# Nanobody variants against a CZB domain-containing protein from Alteromonadales

Target sequence: MASTSKMMADVISAASMSTFVQTVKLDHLVWKVNIYKAIREGNEGDESKFADHHQCRLGKWYYEGEGKADFSNYGDYKRLESPHAKVHESGISALRASARGDKETLISMLANMENASMEVFDCLNGLDSKMRAP

Starting nanobody (both chains numbered sequentially): EVQLVESGGGLVQAGGSLRLSCAASGFTTDNTDFTWYRQAPGKEREWVAAIYSGGNTFYADSVKGRFTISRDNSKNTVYLQMNSLKPEDTAVYYCNVHEYSPYQFRKDYWGQGTQVTVSS

Predicted starting complex, target first:
């Protein structure tokens, strides 16, 4: 009886976390697409529209939400902050480099953004896996 | 203009139940995440429960199994059903909403708070 109720609660909690992980991955994919669109279309002046890592949904969860409350002891949670910050910082730096015609910096910052983005997704996958593991 | 109005607070004996409501209006997107916070006298505001735009929910350990957050998008209202209330649940409960742009720029809105008092 008690183990069945615990199993149901664990399944529900894991589903909620999996949905969250999918949502914030999409949030950041859209964010990056908008970075590339601004560069392609010459709208680098739109920099002020782009959230930093504190303002986005993942940042809210991390610094002020249940991420801080319930996940702060997980290794992948602790690893997440640095690459998450780097995605936003590198993307905005890429816009600035594009605006000034600095192609070498632009290419470097986009590479940094994408590498950091992969690390963020790895951390999120790790958190998702922990919640689904028995 | 965005408005959040909490209601449903009051005085209840330990073991009792209350249902808080947060009626929201004025948002320009459906990309809204709702959170209940609470603040007891002399303590820092603490996170209680969240419901994301996708309907997924999370709870603080101290309220798991006793509290249920839900949303009714047709009424733009979020509820916090609080069962098995304890004196340590006594606090002002605040509704918080975050609205996100496609660039992930967050707008933050707070309600006025509603008092919940649980007597022993």
């Amino acid at each position: 009886m008690a183990s069945t109720s615990k199993m149901m609660a664990d399944v529900i909690s894991a589903a909620s976390m999996s949905t969250f992980v999918q949502t914030v991955k999409l949030d950041h994919l859209v964010w990056k697409v908008n970075i590339y669109k601004a560069i392609r279309e010459g709208n680098e002046g739109d920099e002020s529209k782009f959230a930093d890592h504190h303002q986005c949904r993942l940042g809210k969860w991390y610094y002020e939400g249940e991420g801080k409350a319930d996940f702060s002891n997980y290794g992948d949670y602790k690893r997440l902050e640095s690459p998450h910050a780097k995605v936003h910082e590198s993307g905005i730096s890429a816009l600035r480099a594009s605006a000034r015609g600095d192609k070498e910096t632009l290419i470097s910052m986009l590479a940094n953004m994408e590498n950091a983005s992969m690390e963020v997704f790895d951390c999120l996958n790790g958190l998702d896996s922990k919640m689904r593991a028995p | 203009e965005v408005q959040l109005v909490e209601s449903g607070g009051g005085l209840v004996q330990a073991g009792g139940s209350l249902r808080l409501s947060c009626a929201a209006s004025g948002f320009t997107t459906d990309n809204t995440d709702f959170t209940w916070y609470r603040q007891a006298p002399g303590k820092e505001r603490e996170w209680v429960a969240a419901i994301y735009s996708g309907g997924n929910t999370f709870y603080a350990d101290s309220v798991k199994g006793r509290f249920t957050i839900s949303r009714d998008n047709s009424k733009n209202t979020v509820y916090l059903q609080m069962n098995s209330l304890k004196p340590e649940d006594t606090a002002v409960y605040y509704c918080n909403v975050h609205e996100y742009s496609p660039y992930q720029f967050r707008k933050d809105y707070w309600g006025q708070g509603t008092q919940v008092t649980v007597s022993s």

Nothing here was measured: all structures and effects on binding were computed.

## CDR2 and the CDR3 loop

The first variant combined Y52N and S53R. Y52 had packed against target F20, R57 and E66 and hydrogen-bonded to E66, while S53 only grazed R57. The variant was predicted to lose much of its affinity, and it could not be placed reliably. Losing the ring may have removed support, and the added arginine may have repelled target R57.

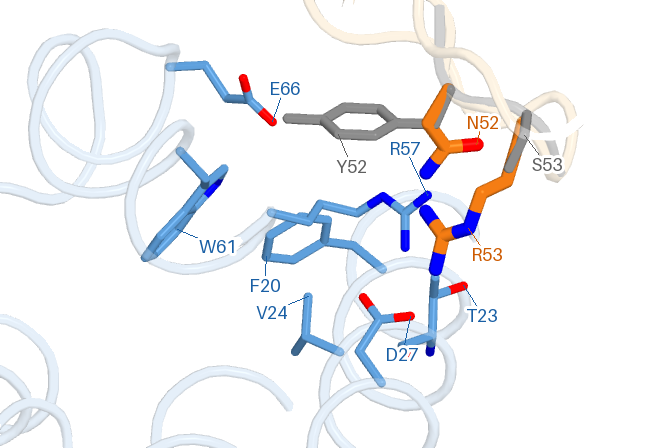
S53R and Y52N overlaid on the earlier pose near target F20, R57 and E66, with old side chains gray, new ones orange and target residues blue. Throughout, dashed lines are the polar contacts of just the one model drawn; the discussion ignores those that don't recur across predictions.

Y100R and P102E came next. Y100 had rested against target C56 and R57, and P102 lay at the edge of V30, W31 and N34. This pair showed far poorer predicted binding, with no dependable pose. Charge repulsion from target R57 was one plausible cause, and a looser loop without proline another.

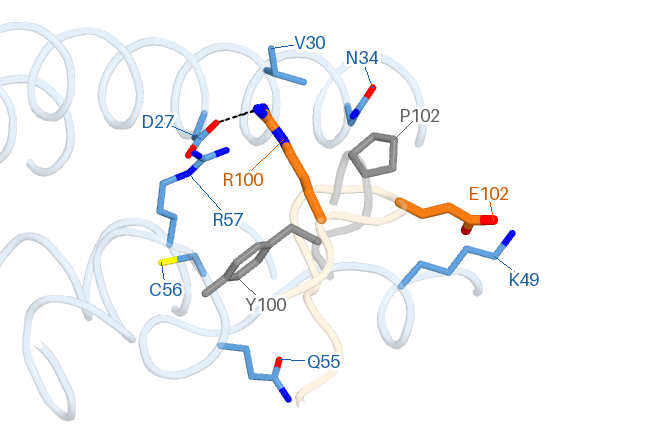
Y100R and P102E near target V30, N34, C56 and R57.

F58Q and F105V replaced rings that had touched target S16, M17 and E66 (F58) and Q55 (F105). Together the swaps seemed to help predicted binding, and the variant became the baseline. Q58 hydrogen-bonded to target E66, and V105 settled against F50 and A51. An amide may suit the acidic neighbor better than a ring, though either swap could have supplied the gain.

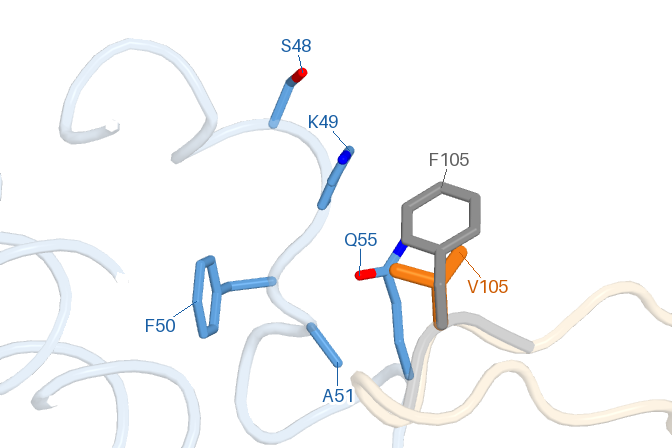
F105V beside target F50, A51 and Q55.

Y52N was then paired with the reversion Q58F. In the new baseline, Y52 lay against target F20 and R57, and Q58 bonded to E66. Affinity was predicted to fall sharply, and no trustworthy pose emerged. Both Y52N variants had now behaved this way, suggesting that asparagine could not replace the ring's packing.

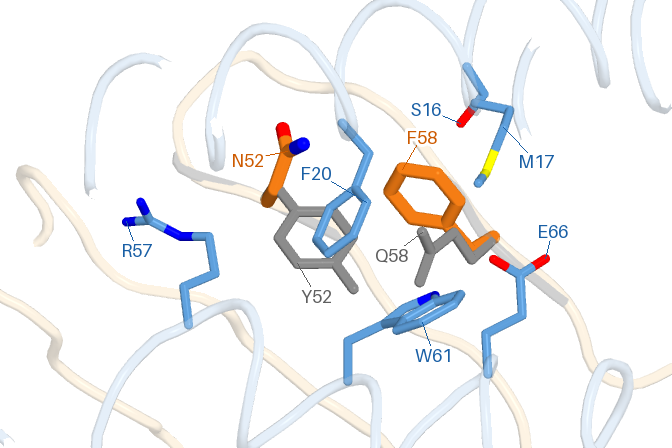
Q58F and Y52N overlaid on the earlier pose near target F20, R57 and E66.

## CDR3 along target K49 to K60

V105T and R106A changed adjacent residues. V105 had touched target F50 and A51. R106 had hydrogen-bonded to the target backbone at H54, Q55 and C56 and formed a salt bridge with E64, but sat near the like-charged K60. The variant showed better predicted binding and became the baseline, keeping Q58.

T105 hydrogen-bonded to the backbone of target K49 and A51, while A106 bonded backbone to backbone with Q55 and packed against K60. Threonine offers a hydroxyl in a valine-like shape, and alanine removes the charge conflict. Either could have outweighed the lost salt bridge.

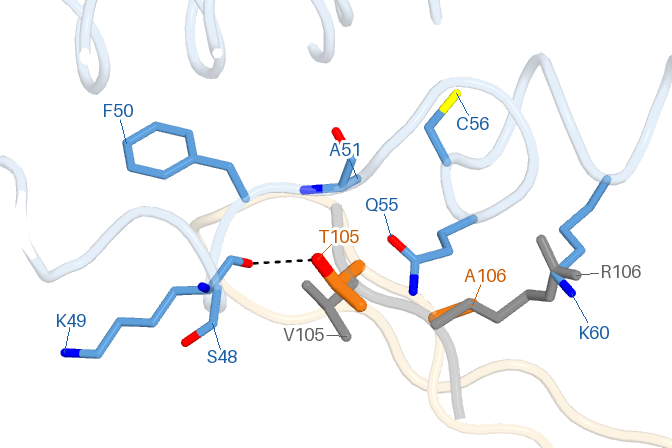
R106A and V105T near target K49, A51, Q55 and K60.

H98Y and A106E altered residues that both leaned on target K60, with A106 also bonded to Q55. The pair seemed to hurt predicted binding badly. Y98 gained a hydrogen bond to the target Q55 backbone, but E106 lost alanine's bond and formed no salt bridge with K60. Larger side chains may have pushed the loop away from this segment.

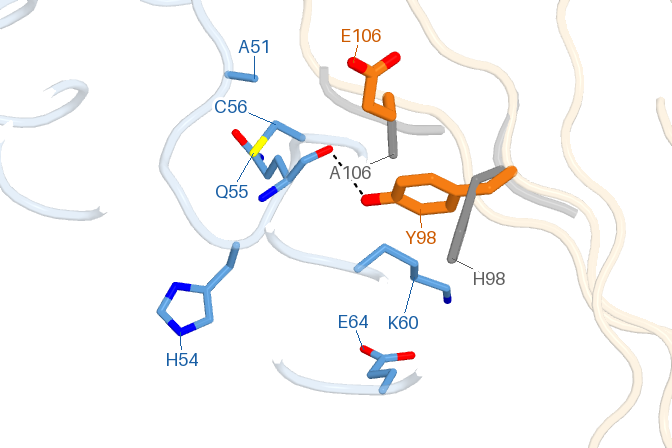
H98Y and A106E near target Q55, C56 and K60.

Y100Q and Y103D replaced tyrosines in CDR3. Y100 had covered target C56 and R57, while Y103 had packed against N34, K49 and F50 and shared a backbone bond with A51. The variant was predicted to lose affinity. Q100 hydrogen-bonded to target D27, but D103 only skimmed N34 and K49. The new polar contacts probably did not repay the lost aromatic surface.

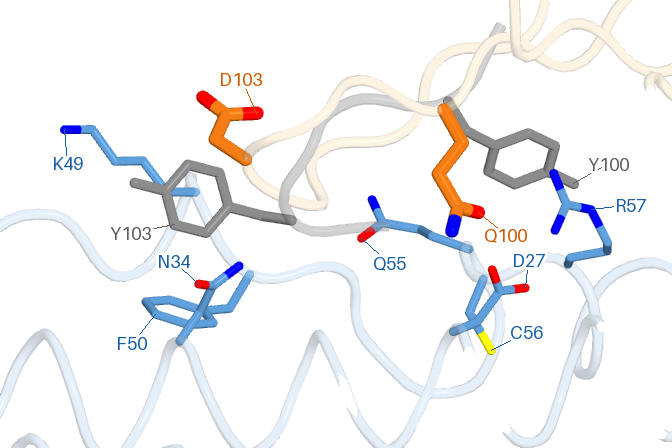
Y103D and Y100Q near target D27, N34, K49 and R57.

T57V and A106Y involved residues whose backbones bonded to target S16 and Q55, respectively. Modelled binding was much poorer. V57 kept its bond, whereas Y106 lost the Q55 bond and the K60 contact, and neighboring T105 lost its bond to target A51. As with glutamate, extra bulk at position 106 may have disturbed the loop's fit.

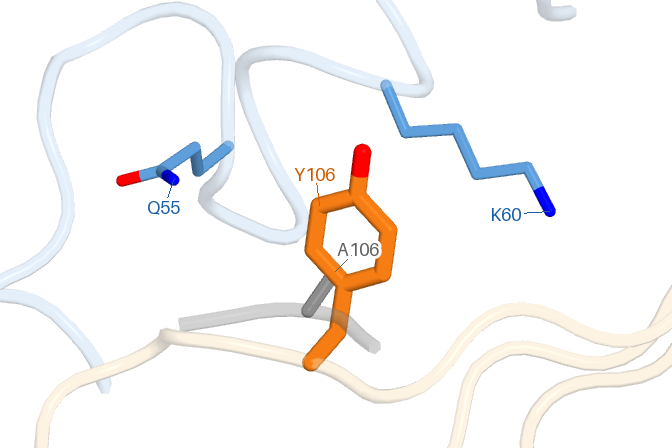
A106Y beside target Q55 and K60.

## CDR2 at target S16, and further CDR3 contacts

N56Y was combined with Y103S. N56 had hydrogen-bonded to the target S16 backbone and touched T19, and Y103 had lain across N34, K49 and F50. These swaps appeared to do considerable harm to predicted binding. Y56 traded the S16 bond for one to target T23 and packed against T19 and F20. S103 bonded to the target K49 backbone but lacked the ring's packing, so losses at either site could have contributed.

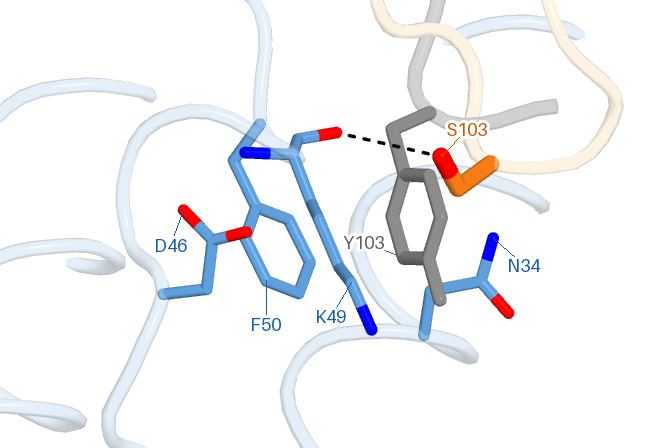
Y103S near target N34, K49 and F50.

N56S and T57A shortened residues that both hydrogen-bonded to target S16. Affinity was expected to drop. A57 retained its bond, which came from its backbone, while S56 kept only a contact with target T19. Serine was probably too short to reproduce asparagine's bond.

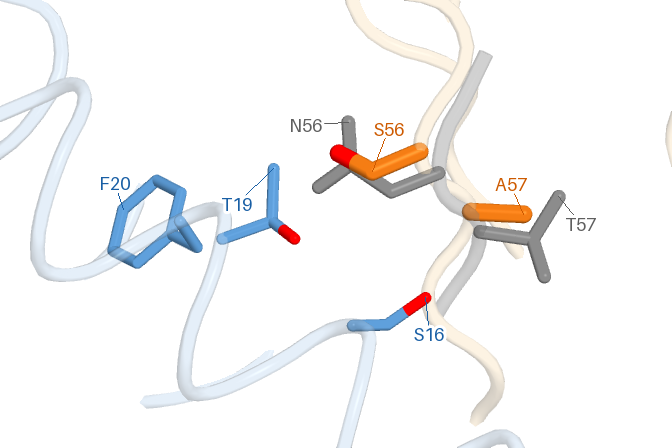
N56S and T57A beside target S16, T19 and F20.

Y100N and T105E followed, replacing the ring on target C56 and R57 and the threonine bonded to K49 and A51. The variant showed weaker computed binding. N100 touched only target R57, and E105 kept only a backbone link to K49. Binder Y103 and A106 also lost their backbone bonds, suggesting that the loop had shifted.

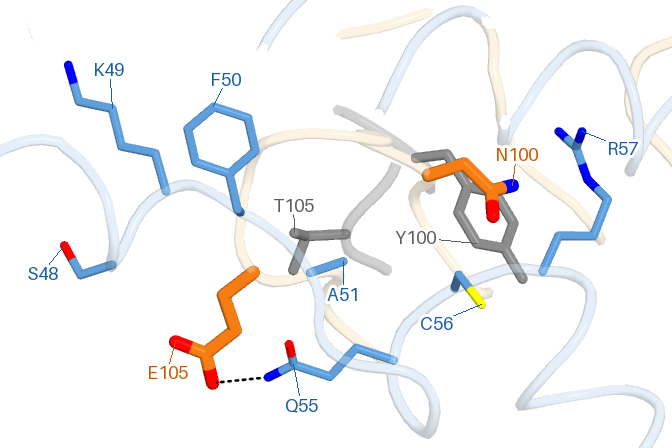
T105E and Y100N near target K49, A51, C56 and R57.

## The surroundings of target R57 and F50

D33G and Y59K changed an aspartate salt-bridged to target R57 and a tyrosine with little contact to E66 and D70. The pair seemed very damaging to predicted binding, and the model found no convincing placement. Removing the charge partner of R57 was the likelier cause, although Y59K was not tested alone.

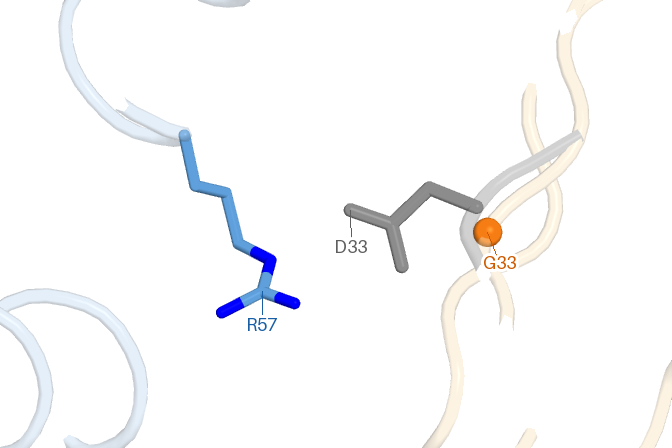
D33G overlaid on the earlier pose beside target R57.

Y103H and T105I altered the ring on target N34, K49 and F50 and the hydroxyl beside K49 and A51. The variant was predicted to bind less tightly. H103 preserved tyrosine's contacts, and I105 packed against target K49, F50, A51 and Q55 without hydrogen-bonding. Packing alone may have been a poor substitute for threonine's bonds, though the smaller ring could also have mattered.

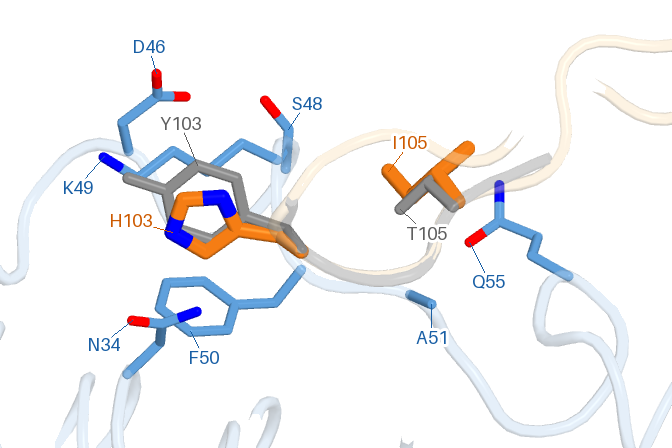
Y103H and T105I near target N34, K49, F50 and A51.

Y52F and Q58Y replaced the tyrosine against target F20 and R57 and the glutamine bonded to E66. Predicted binding was far poorer. F52 kept the same packing, while Y58 touched target E66 without a hydrogen bond. This was consistent with a preference for glutamine at 58, but the contacts did not fully explain so large a drop.

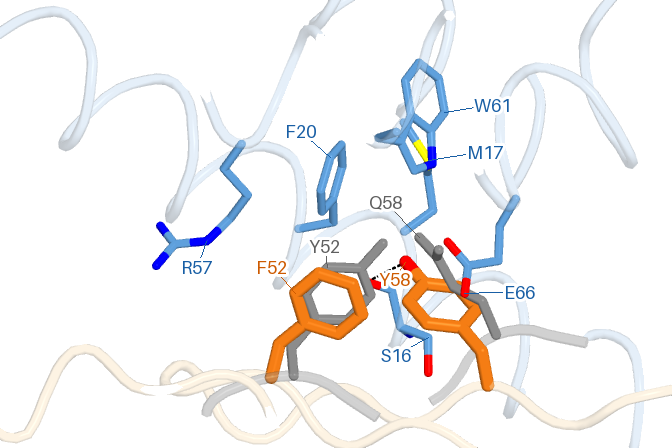
Q58Y and Y52F near target F20, R57 and E66.

Y103R and Q104G changed the loop tip, where Y103 met target N34, K49 and F50 and Q104 met D27 and W31. The swaps seemed to hurt modelled binding severely, leaving the pose uncertain. Arginine may have been unwelcome near target K49, while glycine removed a packing side chain and probably loosened the loop.

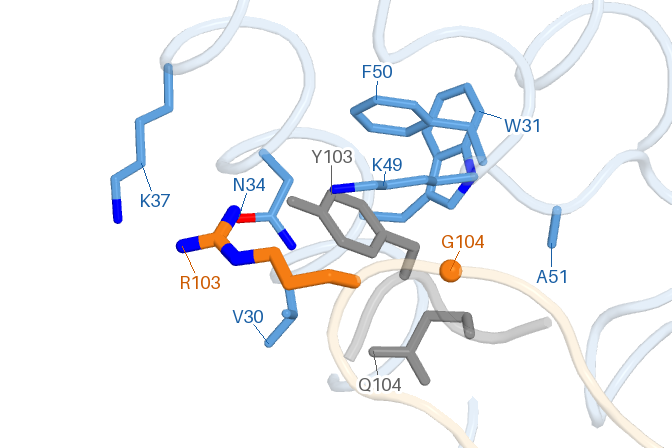
Y103R and Q104G overlaid on the earlier pose near target W31, N34, K49 and F50.

D33E and Y103L lengthened the salt-bridge partner of target R57 and replaced the ring against N34, K49 and F50. A large loss of affinity was predicted. E33 kept the salt bridge and L103 kept tyrosine's contacts, but binder Y52 lost target R57, P102 its bond to target N34, and Q104 its contact with target W31. Similar chemistry in a different shape may have unsettled the neighbors.

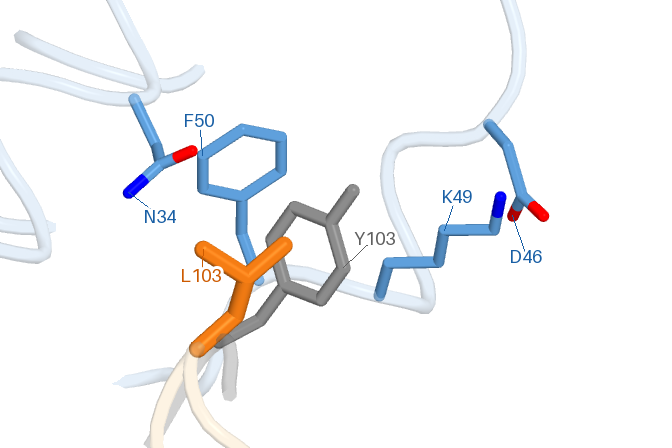
Y103L near target N34, K49 and F50.

D33E was also paired with T105R, again changing the partner of target R57, along with the threonine bonded to K49 and A51. The variant showed much weaker predicted binding and no reliable pose. Glutamate may have been too long, and arginine too bulky and positive beside target K49.

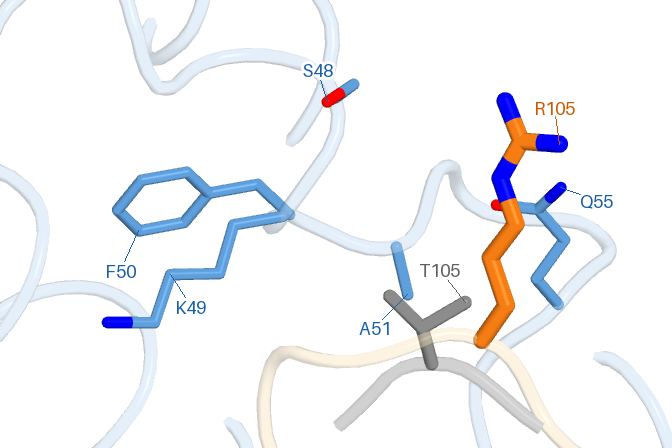
T105R near target K49, F50, A51 and Q55.

D33S and S53L altered the aspartate paired with target R57 and the serine that just reached it. They appeared to hurt predicted binding greatly, and the nanobody could not be positioned with confidence. Serine could not form the salt bridge, and leucine may have crowded the site.

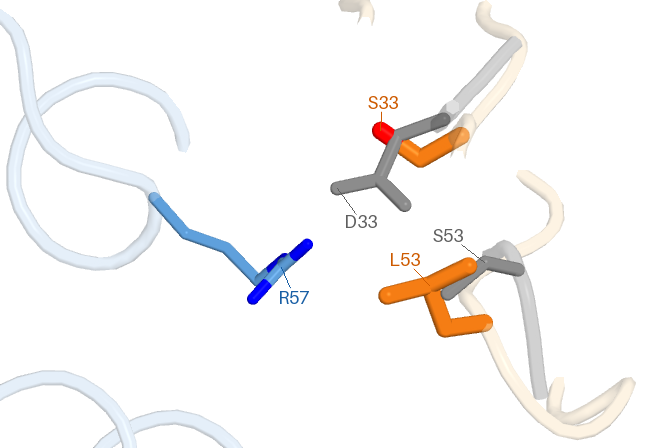
D33S and S53L overlaid on the earlier pose beside target R57.

## The whole interface

The best design carried F58Q, F105T (by way of valine) and R106A. It was predicted to bind far better than the starting nanobody, with a confidently modelled interface.

Final sequence: EVQLVESGGGLVQAGGSLRLSCAASGFTTDNTDFTWYRQAPGKEREWVAAIYSGGNTQYADSVKGRFTISRDNSKNTVYLQMNSLKPEDTAVYYCNVHEYSPYQTAKDYWGQGTQVTVSS

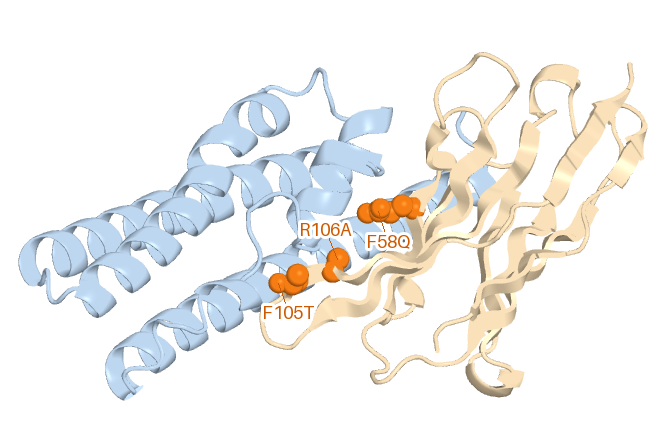
The final complex, with the target pale blue, the binder pale orange and side chains that differ from the start as orange spheres.

Because swaps always came in pairs, preferences at single positions remained inferences. Around target R57, the predictions favored aspartate at binder position 33 and tyrosines at 52 and 100, with Y52 also covering target F20. Elsewhere in CDR2, they favored amides: N56 for the target S16 backbone and Q58 for target E66.

In CDR3, the predictions favored tyrosine at 103 against target N34, K49 and F50, with Q104 left against D27 and W31. Small residues did best after that, with threonine at 105 bonding to the target backbone and alanine at 106 fitting beside target Q55 and K60.

The predictions argued against bulky or charged side chains at binder positions 105 and 106, added arginines near target R57 or K49, and giving up the tyrosines' packing for new polar contacts. Even conservative swaps such as D33E and Y52F appeared only in variants predicted to bind much worse.